Nanobody mutations against a Myxococcus HicB family protein

The site on this Myxococcus HicB family protein poses a problem of mixed chemistry. A helical face interleaves charged and nonpolar side chains, beside hydrophobic residues from neighbouring strands. A binder has to cover nonpolar surface without burying charges that have no partner.

Target, possibly one domain of the protein: MNCTRRPQLFFKSTPGGPLGWRTTIRAEGLPEVKEDGRNSDEAKTLAYASLQRLVDASEAQGKPLDIEDFDIYVVDDDAEGAQ

Starting nanobody: QVQLVESGGGLVQAGGSLRLSCAASGSVSIIDVMGWYRQAPGKERELVAAIALDSDSTYYADSVKGRFTISRDNAKNTVYLQMNSLKPEDTAVYYCAALNFNSLKTYWGQGTQVTVSS

All structures and outcomes described here are computed, and none comes from an experiment. Numbering is sequential along each chain and follows no antibody scheme. Each mutant is made from, and compared with, the template, meaning the best design so far.

At the start, the nanobody's CDR2 lies along target Asn39, Asp41 and Leu46. CDR3 gathers around target Tyr48 and also reaches Leu9, Phe11, Lys44 and Glu68. From the framework, Arg45 forms a salt bridge with target Asp56, Leu47 touches Ala49, and Trp108 rests on Gln52.

Mutant 1. S55G, Y59K, L104V and T106S together are predicted to diminish binding sharply. In the template, binder Ser55 and Thr106 hydrogen-bond to target Asp41 and Tyr48, Tyr59 covers Leu46, and Leu104 sits against Leu9, Phe11 and Tyr48. The mutant cannot be placed reliably, so its contacts are unknown. Shortening three contact residues and putting a charge beside a leucine could each contribute.

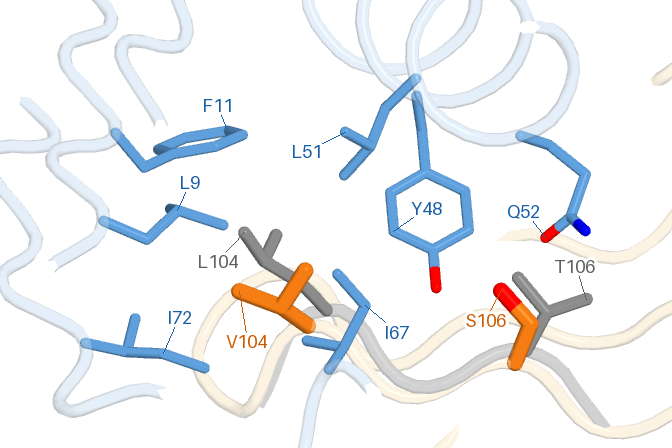
L104V and T106S overlaid on the template's pose near target Leu9, Phe11 and Tyr48, with old side chains gray, new ones orange and target residues blue. Each close-up shows one of several predicted models, with close polar atoms joined by dashes; the discussion ignores those that don't recur across predictions.

Mutant 2. For S57A, Y59I, L99F and L104R, the predicted effect is strongly negative, and no dependable binding arrangement emerges. Binder Ala57 lacks the hydroxyl that bonded to target Asn39, while the other mutations alter residues touching Leu46, Tyr48, Leu9 and Phe11. Arg104 is a plausible culprit, since it offers a charge to a hydrophobic patch, but it is not tested alone.

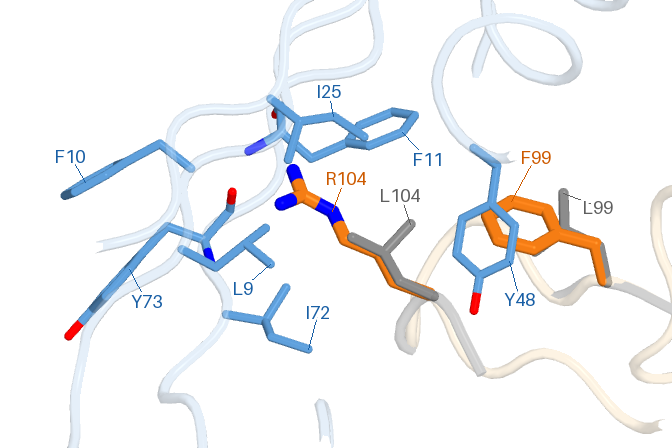
L104R and L99F overlaid on the template's pose near target Leu9, Phe11 and Tyr48.

Mutant 3. The CDR3 pair L99M and T106F is predicted to bind worse. Binder Met99 keeps leucine's contact with target Tyr48. Phe106 touches both Tyr48 and Gln52 but gives up threonine's hydrogen bond, and binder Asp54 now lies close to target Asp41. The lost bond and the repulsion between acids may outweigh the added packing.

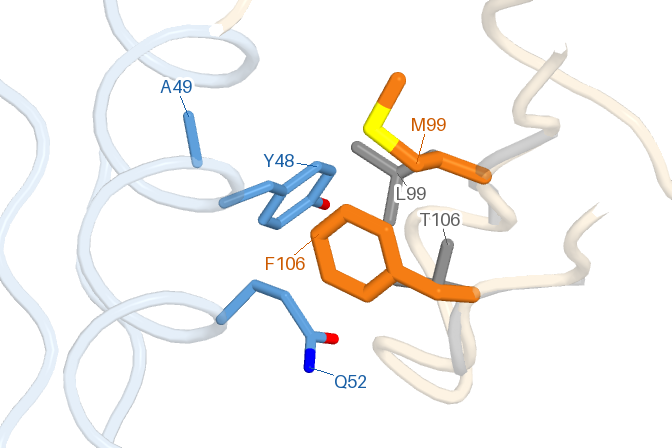
T106F and L99M beside target Tyr48, Ala49 and Gln52.

Mutant 4. L99D alone is predicted to be damaging. Binder Asp99 still lies against target Tyr48, and Tyr59 picks up a contact with target Glu42. A carboxylate is costly to strip of water and gains no salt bridge here, which may explain the loss in this template.

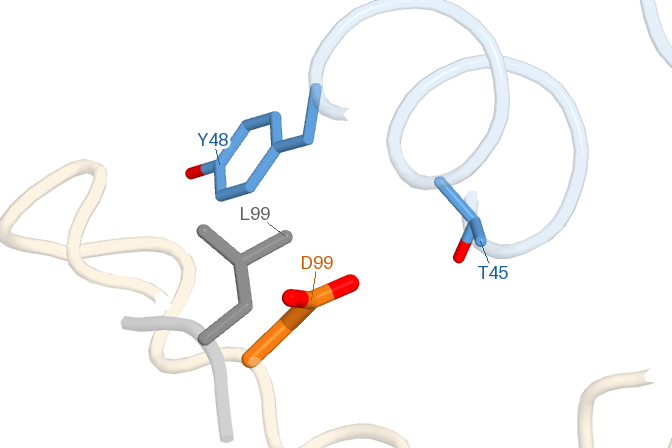
L99D beside target Thr45 and Tyr48.

Mutant 5. Combining S57K, Y59L, L99S and F101Y has a negative predicted effect. Binder Lys57 touches target Asn39 without serine's hydrogen bond, Leu59 spreads from Leu46 onto Glu42 and Thr45, and Ser99 stays on Tyr48. Tyr101 keeps the contact with target Lys44, hydrogen-bonds to Asp41, and meets Tyr48 through both packing and a backbone hydrogen bond. With so much apparently gained, the contacts do not readily explain the result.

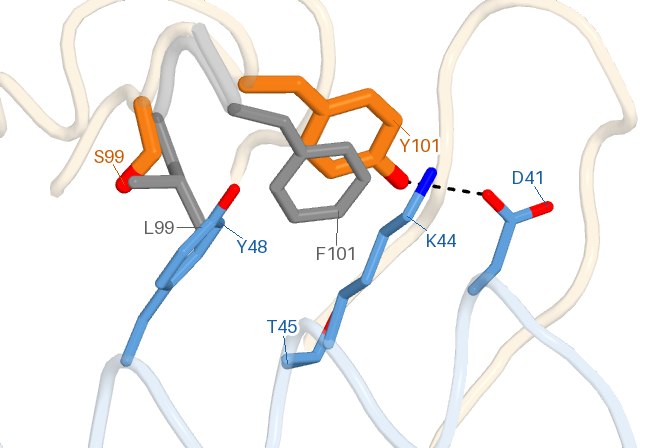
F101Y and L99S beside target Asp41, Lys44, Thr45 and Tyr48.

Mutant 6. N100S is predicted to boost binding. Binder Asn100 in CDR3 had no lasting contact, whereas Ser100 makes a backbone hydrogen bond to target Tyr48. Binder Tyr59 and Phe101 gain contacts with target Glu42 and Asp41, respectively, while Ser55 loses its bond to Asp41 and Lys105 its packing against Glu68. The smaller residue may let the loop settle differently. N100S is carried forward.

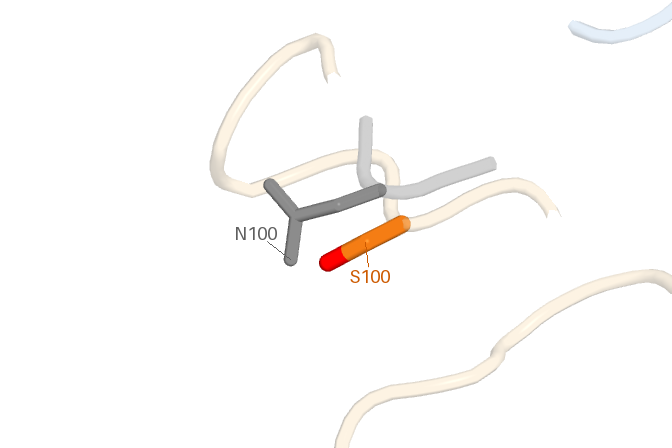
N100S, with no target residue near enough to be drawn.

Mutant 7. A52F, D54G, L99D and L104F are predicted to be advantageous as a set. In CDR2, binder Phe52 extends alanine's contact with target Asp41 to Glu42. Gly54 touches nothing, but the mutation removes an acid near that acidic stretch. Asp99 keeps target Tyr48 and loses Thr45. Phe104 retains leucine's contacts with target Leu9, Phe11, Tyr48 and Ile72 and adds Leu51 and Ile67, apparently filling the hydrophobic pocket more completely.

The gain comes despite the loss of binder Leu47's contact with target Ala49 and of the hydrogen bonds from Ser57 and Ser100. All four mutations enter the template, including L99D, which was unfavourable alone and may simply be offset by the others.

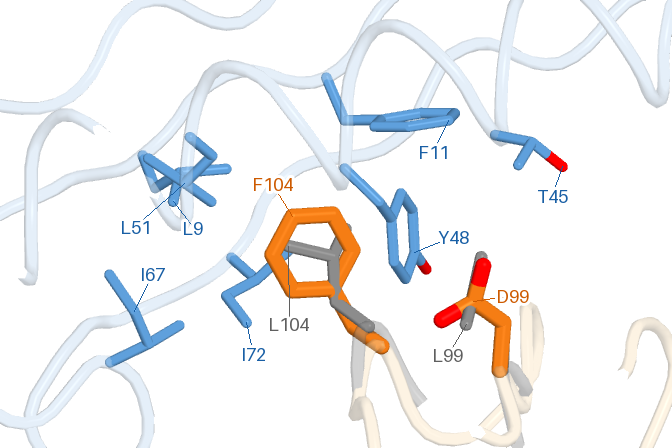
L104F and L99D among target Leu9, Phe11, Tyr48, Leu51, Ile67 and Ile72.

Mutant 8. With D56G, D99L, S100E and T106Q, the nanobody is predicted to bind far worse. Binder position 56 has no contact before or after, and the restored Leu99 lies on target Tyr48 as aspartate did. Gln106 packs against Tyr48, which threonine now only grazes, while Glu100 loses serine's faint touch on that ring. These small shifts do not account for so large a drop.

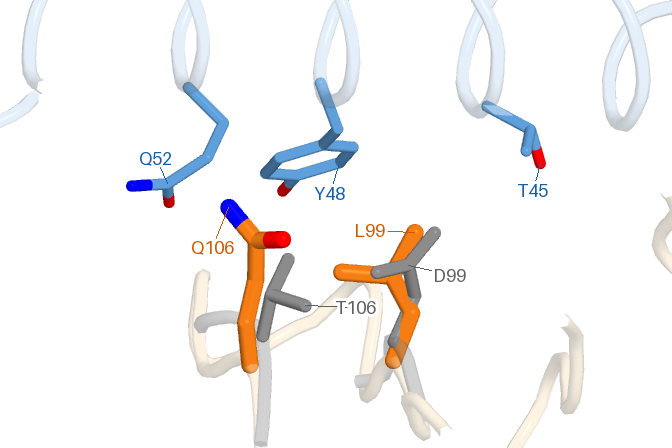
D99L and T106Q beside target Thr45, Tyr48 and Gln52.

Mutant 9. The predicted effect of D32N, D99L, S100D and T106A is negative. Binder position 32 in CDR1 stays out of contact. Leu99 and Ala106 pack on target Tyr48, but Asp100 and Phe101 lose touch with it. The framework gains contacts with target Ala49 and Asp56. Like mutant 8, this one puts an acid at position 100, which may suit a net negative target poorly, although neither mutant isolates it.

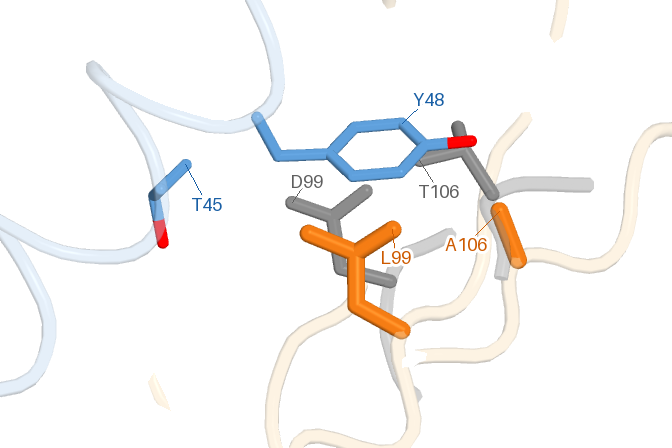
D99L and T106A beside target Thr45 and Tyr48.

Mutant 10. The single reversion F104L is predicted to diminish binding greatly. Binder Leu104 still reaches target Leu9, Phe11, Tyr48 and Ile72, but no longer Leu51 or Ile67. New backbone hydrogen bonds from binder residues 101 and 104 to target Tyr48 do not compensate. This isolates the value of Phe104 in the current template, and suggests that filling the pocket matters more than those bonds.

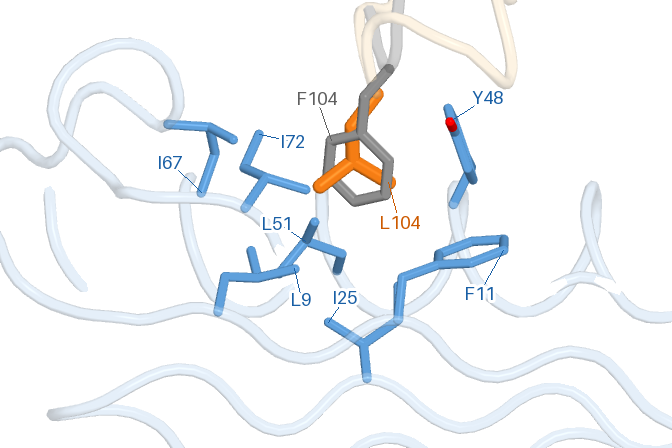
F104L among target Leu9, Phe11, Tyr48, Leu51, Ile67 and Ile72.

Mutant 11. V33A, F52Y, F101N and F104Q are predicted to be severely damaging, and the modelled complex is too uncertain to read. Binder Val33 only brushed target Thr45, but the three phenylalanines covered Asp41, Glu42, Lys44, Tyr48 and the hydrophobic pocket. Replacing two of those rings with amides probably sacrifices much nonpolar packing, though the four mutations cannot be separated.

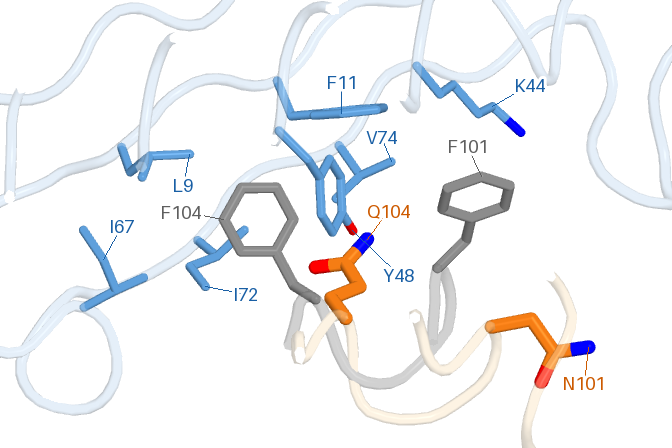
F104Q and F101N overlaid on the template's pose near target Leu9, Phe11, Lys44 and Tyr48.

Mutant 12. N102R with S103R has a positive predicted effect. Neither CDR3 position holds a steady target contact before or after, so direct interactions offer no explanation. Longer-range attraction to the acidic target is one possibility, and a change in the loop's preferred shape is another. Both arginines join the template, with their separate contributions unknown.

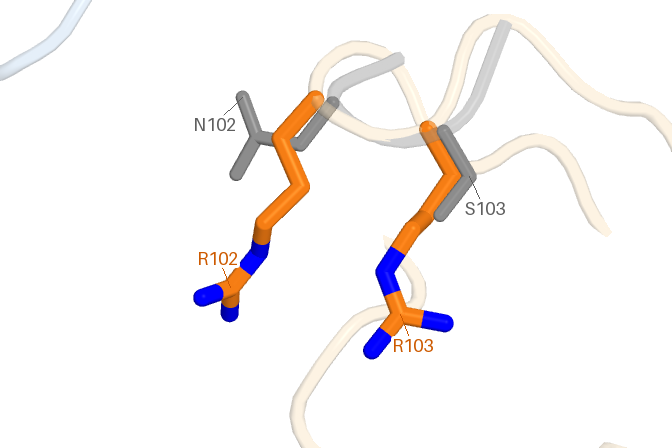
N102R and S103R, with no target residue near enough to be drawn.

Mutant 13. A mutant carrying A50F, S100R, F101I and F104Y is predicted to bind much worse, and it finds no trustworthy placement. Binder Ala50 and Ser100, which lightly touched target Thr45 and Tyr48, both become bulky. Ile101 removes the ring that lay across target Asp41, Lys44 and Tyr48, and Tyr104 would bring a hydroxyl into the hydrophobic pocket. Crowding and buried polarity are both plausible causes.

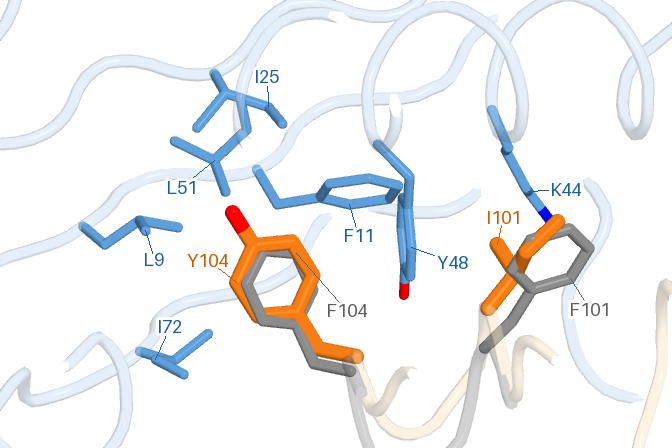
F104Y and F101I overlaid on the template's pose near target Leu9, Phe11, Lys44, Tyr48 and Leu51.

Mutant 14. D99N and F101L have a large negative predicted effect. Binder Asn99 only skims target Thr45 and Tyr48, where aspartate packed against Tyr48. Leu101 keeps phenylalanine's three partners and adds a backbone hydrogen bond to Tyr48, while framework Glu44 and Arg45 gain contacts around target Asp56. Looser packing on Tyr48 may be responsible, but the contacts explain little of the drop.

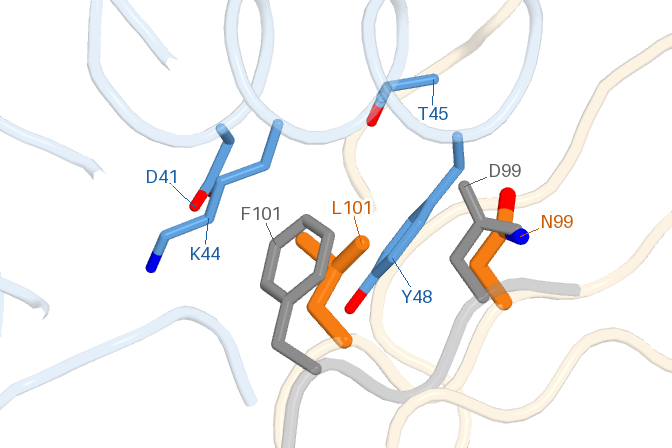
F101L and D99N beside target Asp41, Lys44, Thr45 and Tyr48.

Mutant 15. Y59W plus F101N is predicted to diminish binding. Binder Trp59 covers target Glu42 and Leu46, as tyrosine did. Asn101 exchanges packing on Asp41, Lys44 and Tyr48 for a hydrogen bond to Tyr48, and the framework again gains contacts around target Asp56. The lost packing at position 101 seems the likelier cause, though tryptophan may contribute.

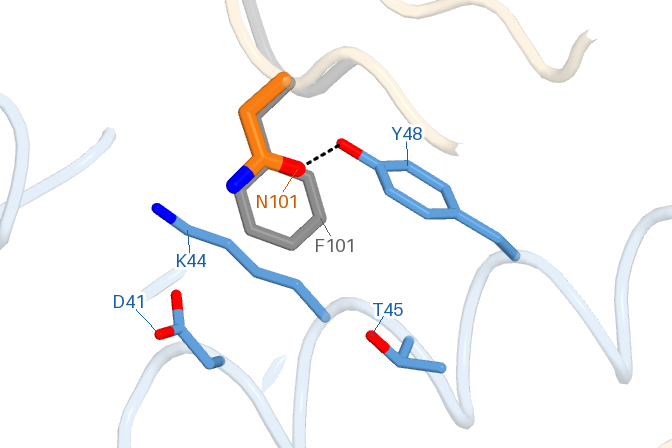
F101N beside target Asp41, Lys44, Thr45 and Tyr48.

Mutant 16. V28I is predicted to be tolerated, leaving binding about the same. This CDR1 position has no persistent target contact with either side chain, so the extra carbon presumably has nothing to act on. The template keeps valine.

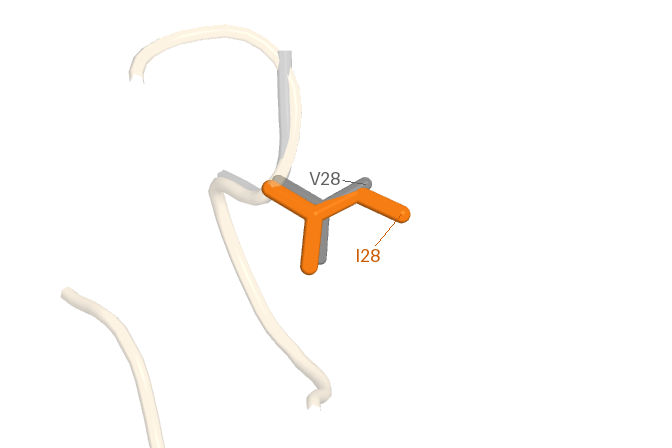
V28I, with no target residue near enough to be drawn.

Mutant 17. F101Q on its own is predicted to be highly damaging, leaving no credible bound arrangement. Binder Phe101 lay across target Asp41, Lys44 and Tyr48, and a flexible, polar glutamine probably cannot replace its flat surface. Here the loss can be assigned to position 101 alone.

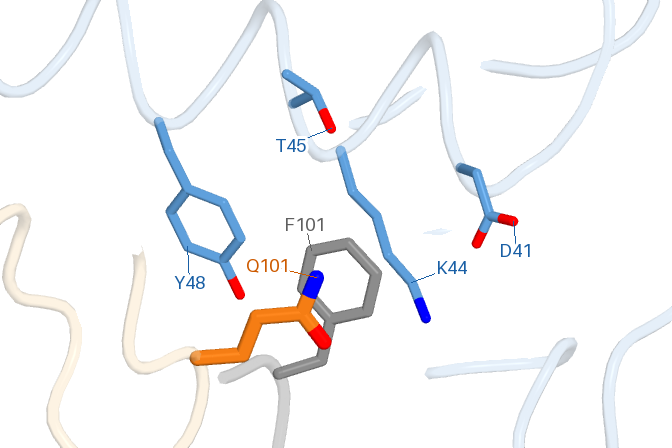
F101Q beside target Asp41, Lys44, Thr45 and Tyr48.

The best design is mutant 12, which carries A52F, D54G, L99D, N100S, N102R, S103R and L104F. It is predicted to bind far better than the starting nanobody, and its interface is modelled with confidence.

Final nanobody: QVQLVESGGGLVQAGGSLRLSCAASGSVSIIDVMGWYRQAPGKERELVAAIFLGSDSTYYADSVKGRFTISRDNAKNTVYLQMNSLKPEDTAVYYCAADSFRRFKTYWGQGTQVTVSS

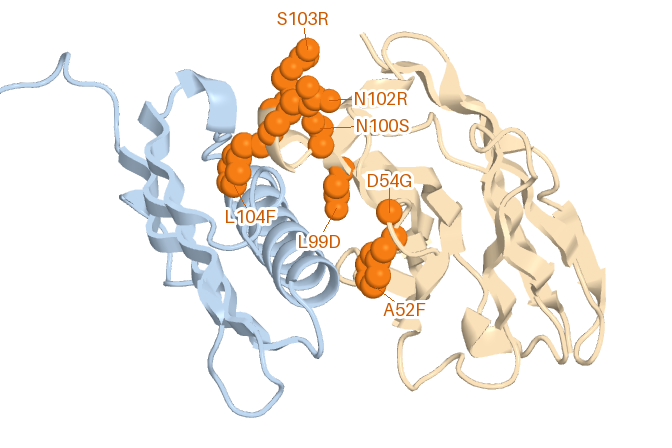
The whole final complex, with the target pale blue, the binder pale orange and side chains that differ from the start as orange spheres.

Against this target, the predictions favor two phenylalanines in CDR3, each supported by a single-mutation test. Binder Phe104 fills the pocket of target Leu9, Phe11, Tyr48, Leu51, Ile67 and Ile72, while Phe101 lies across Asp41, Lys44 and Tyr48. Binder Phe52 and Tyr59 cover target Asp41, Glu42 and Leu46, although neither is tested alone. Around them, binder Glu44, Arg45 and Lys105 form salt bridges with target Arg53, Asp56 and Glu68, respectively, and Tyr37 and Trp108 rest on Ala49 and Gln52.

The predictions also favor serine over asparagine at binder position 100, and the arginine pair at 102 and 103. Asp99 touches target Tyr48, but nothing shows it to be the best choice there. They argue against smaller or polar residues at 101 and 104 and, more tentatively, against charged residues at 100. Added hydrogen bonds do not appear to make up for lost aromatic packing at this site.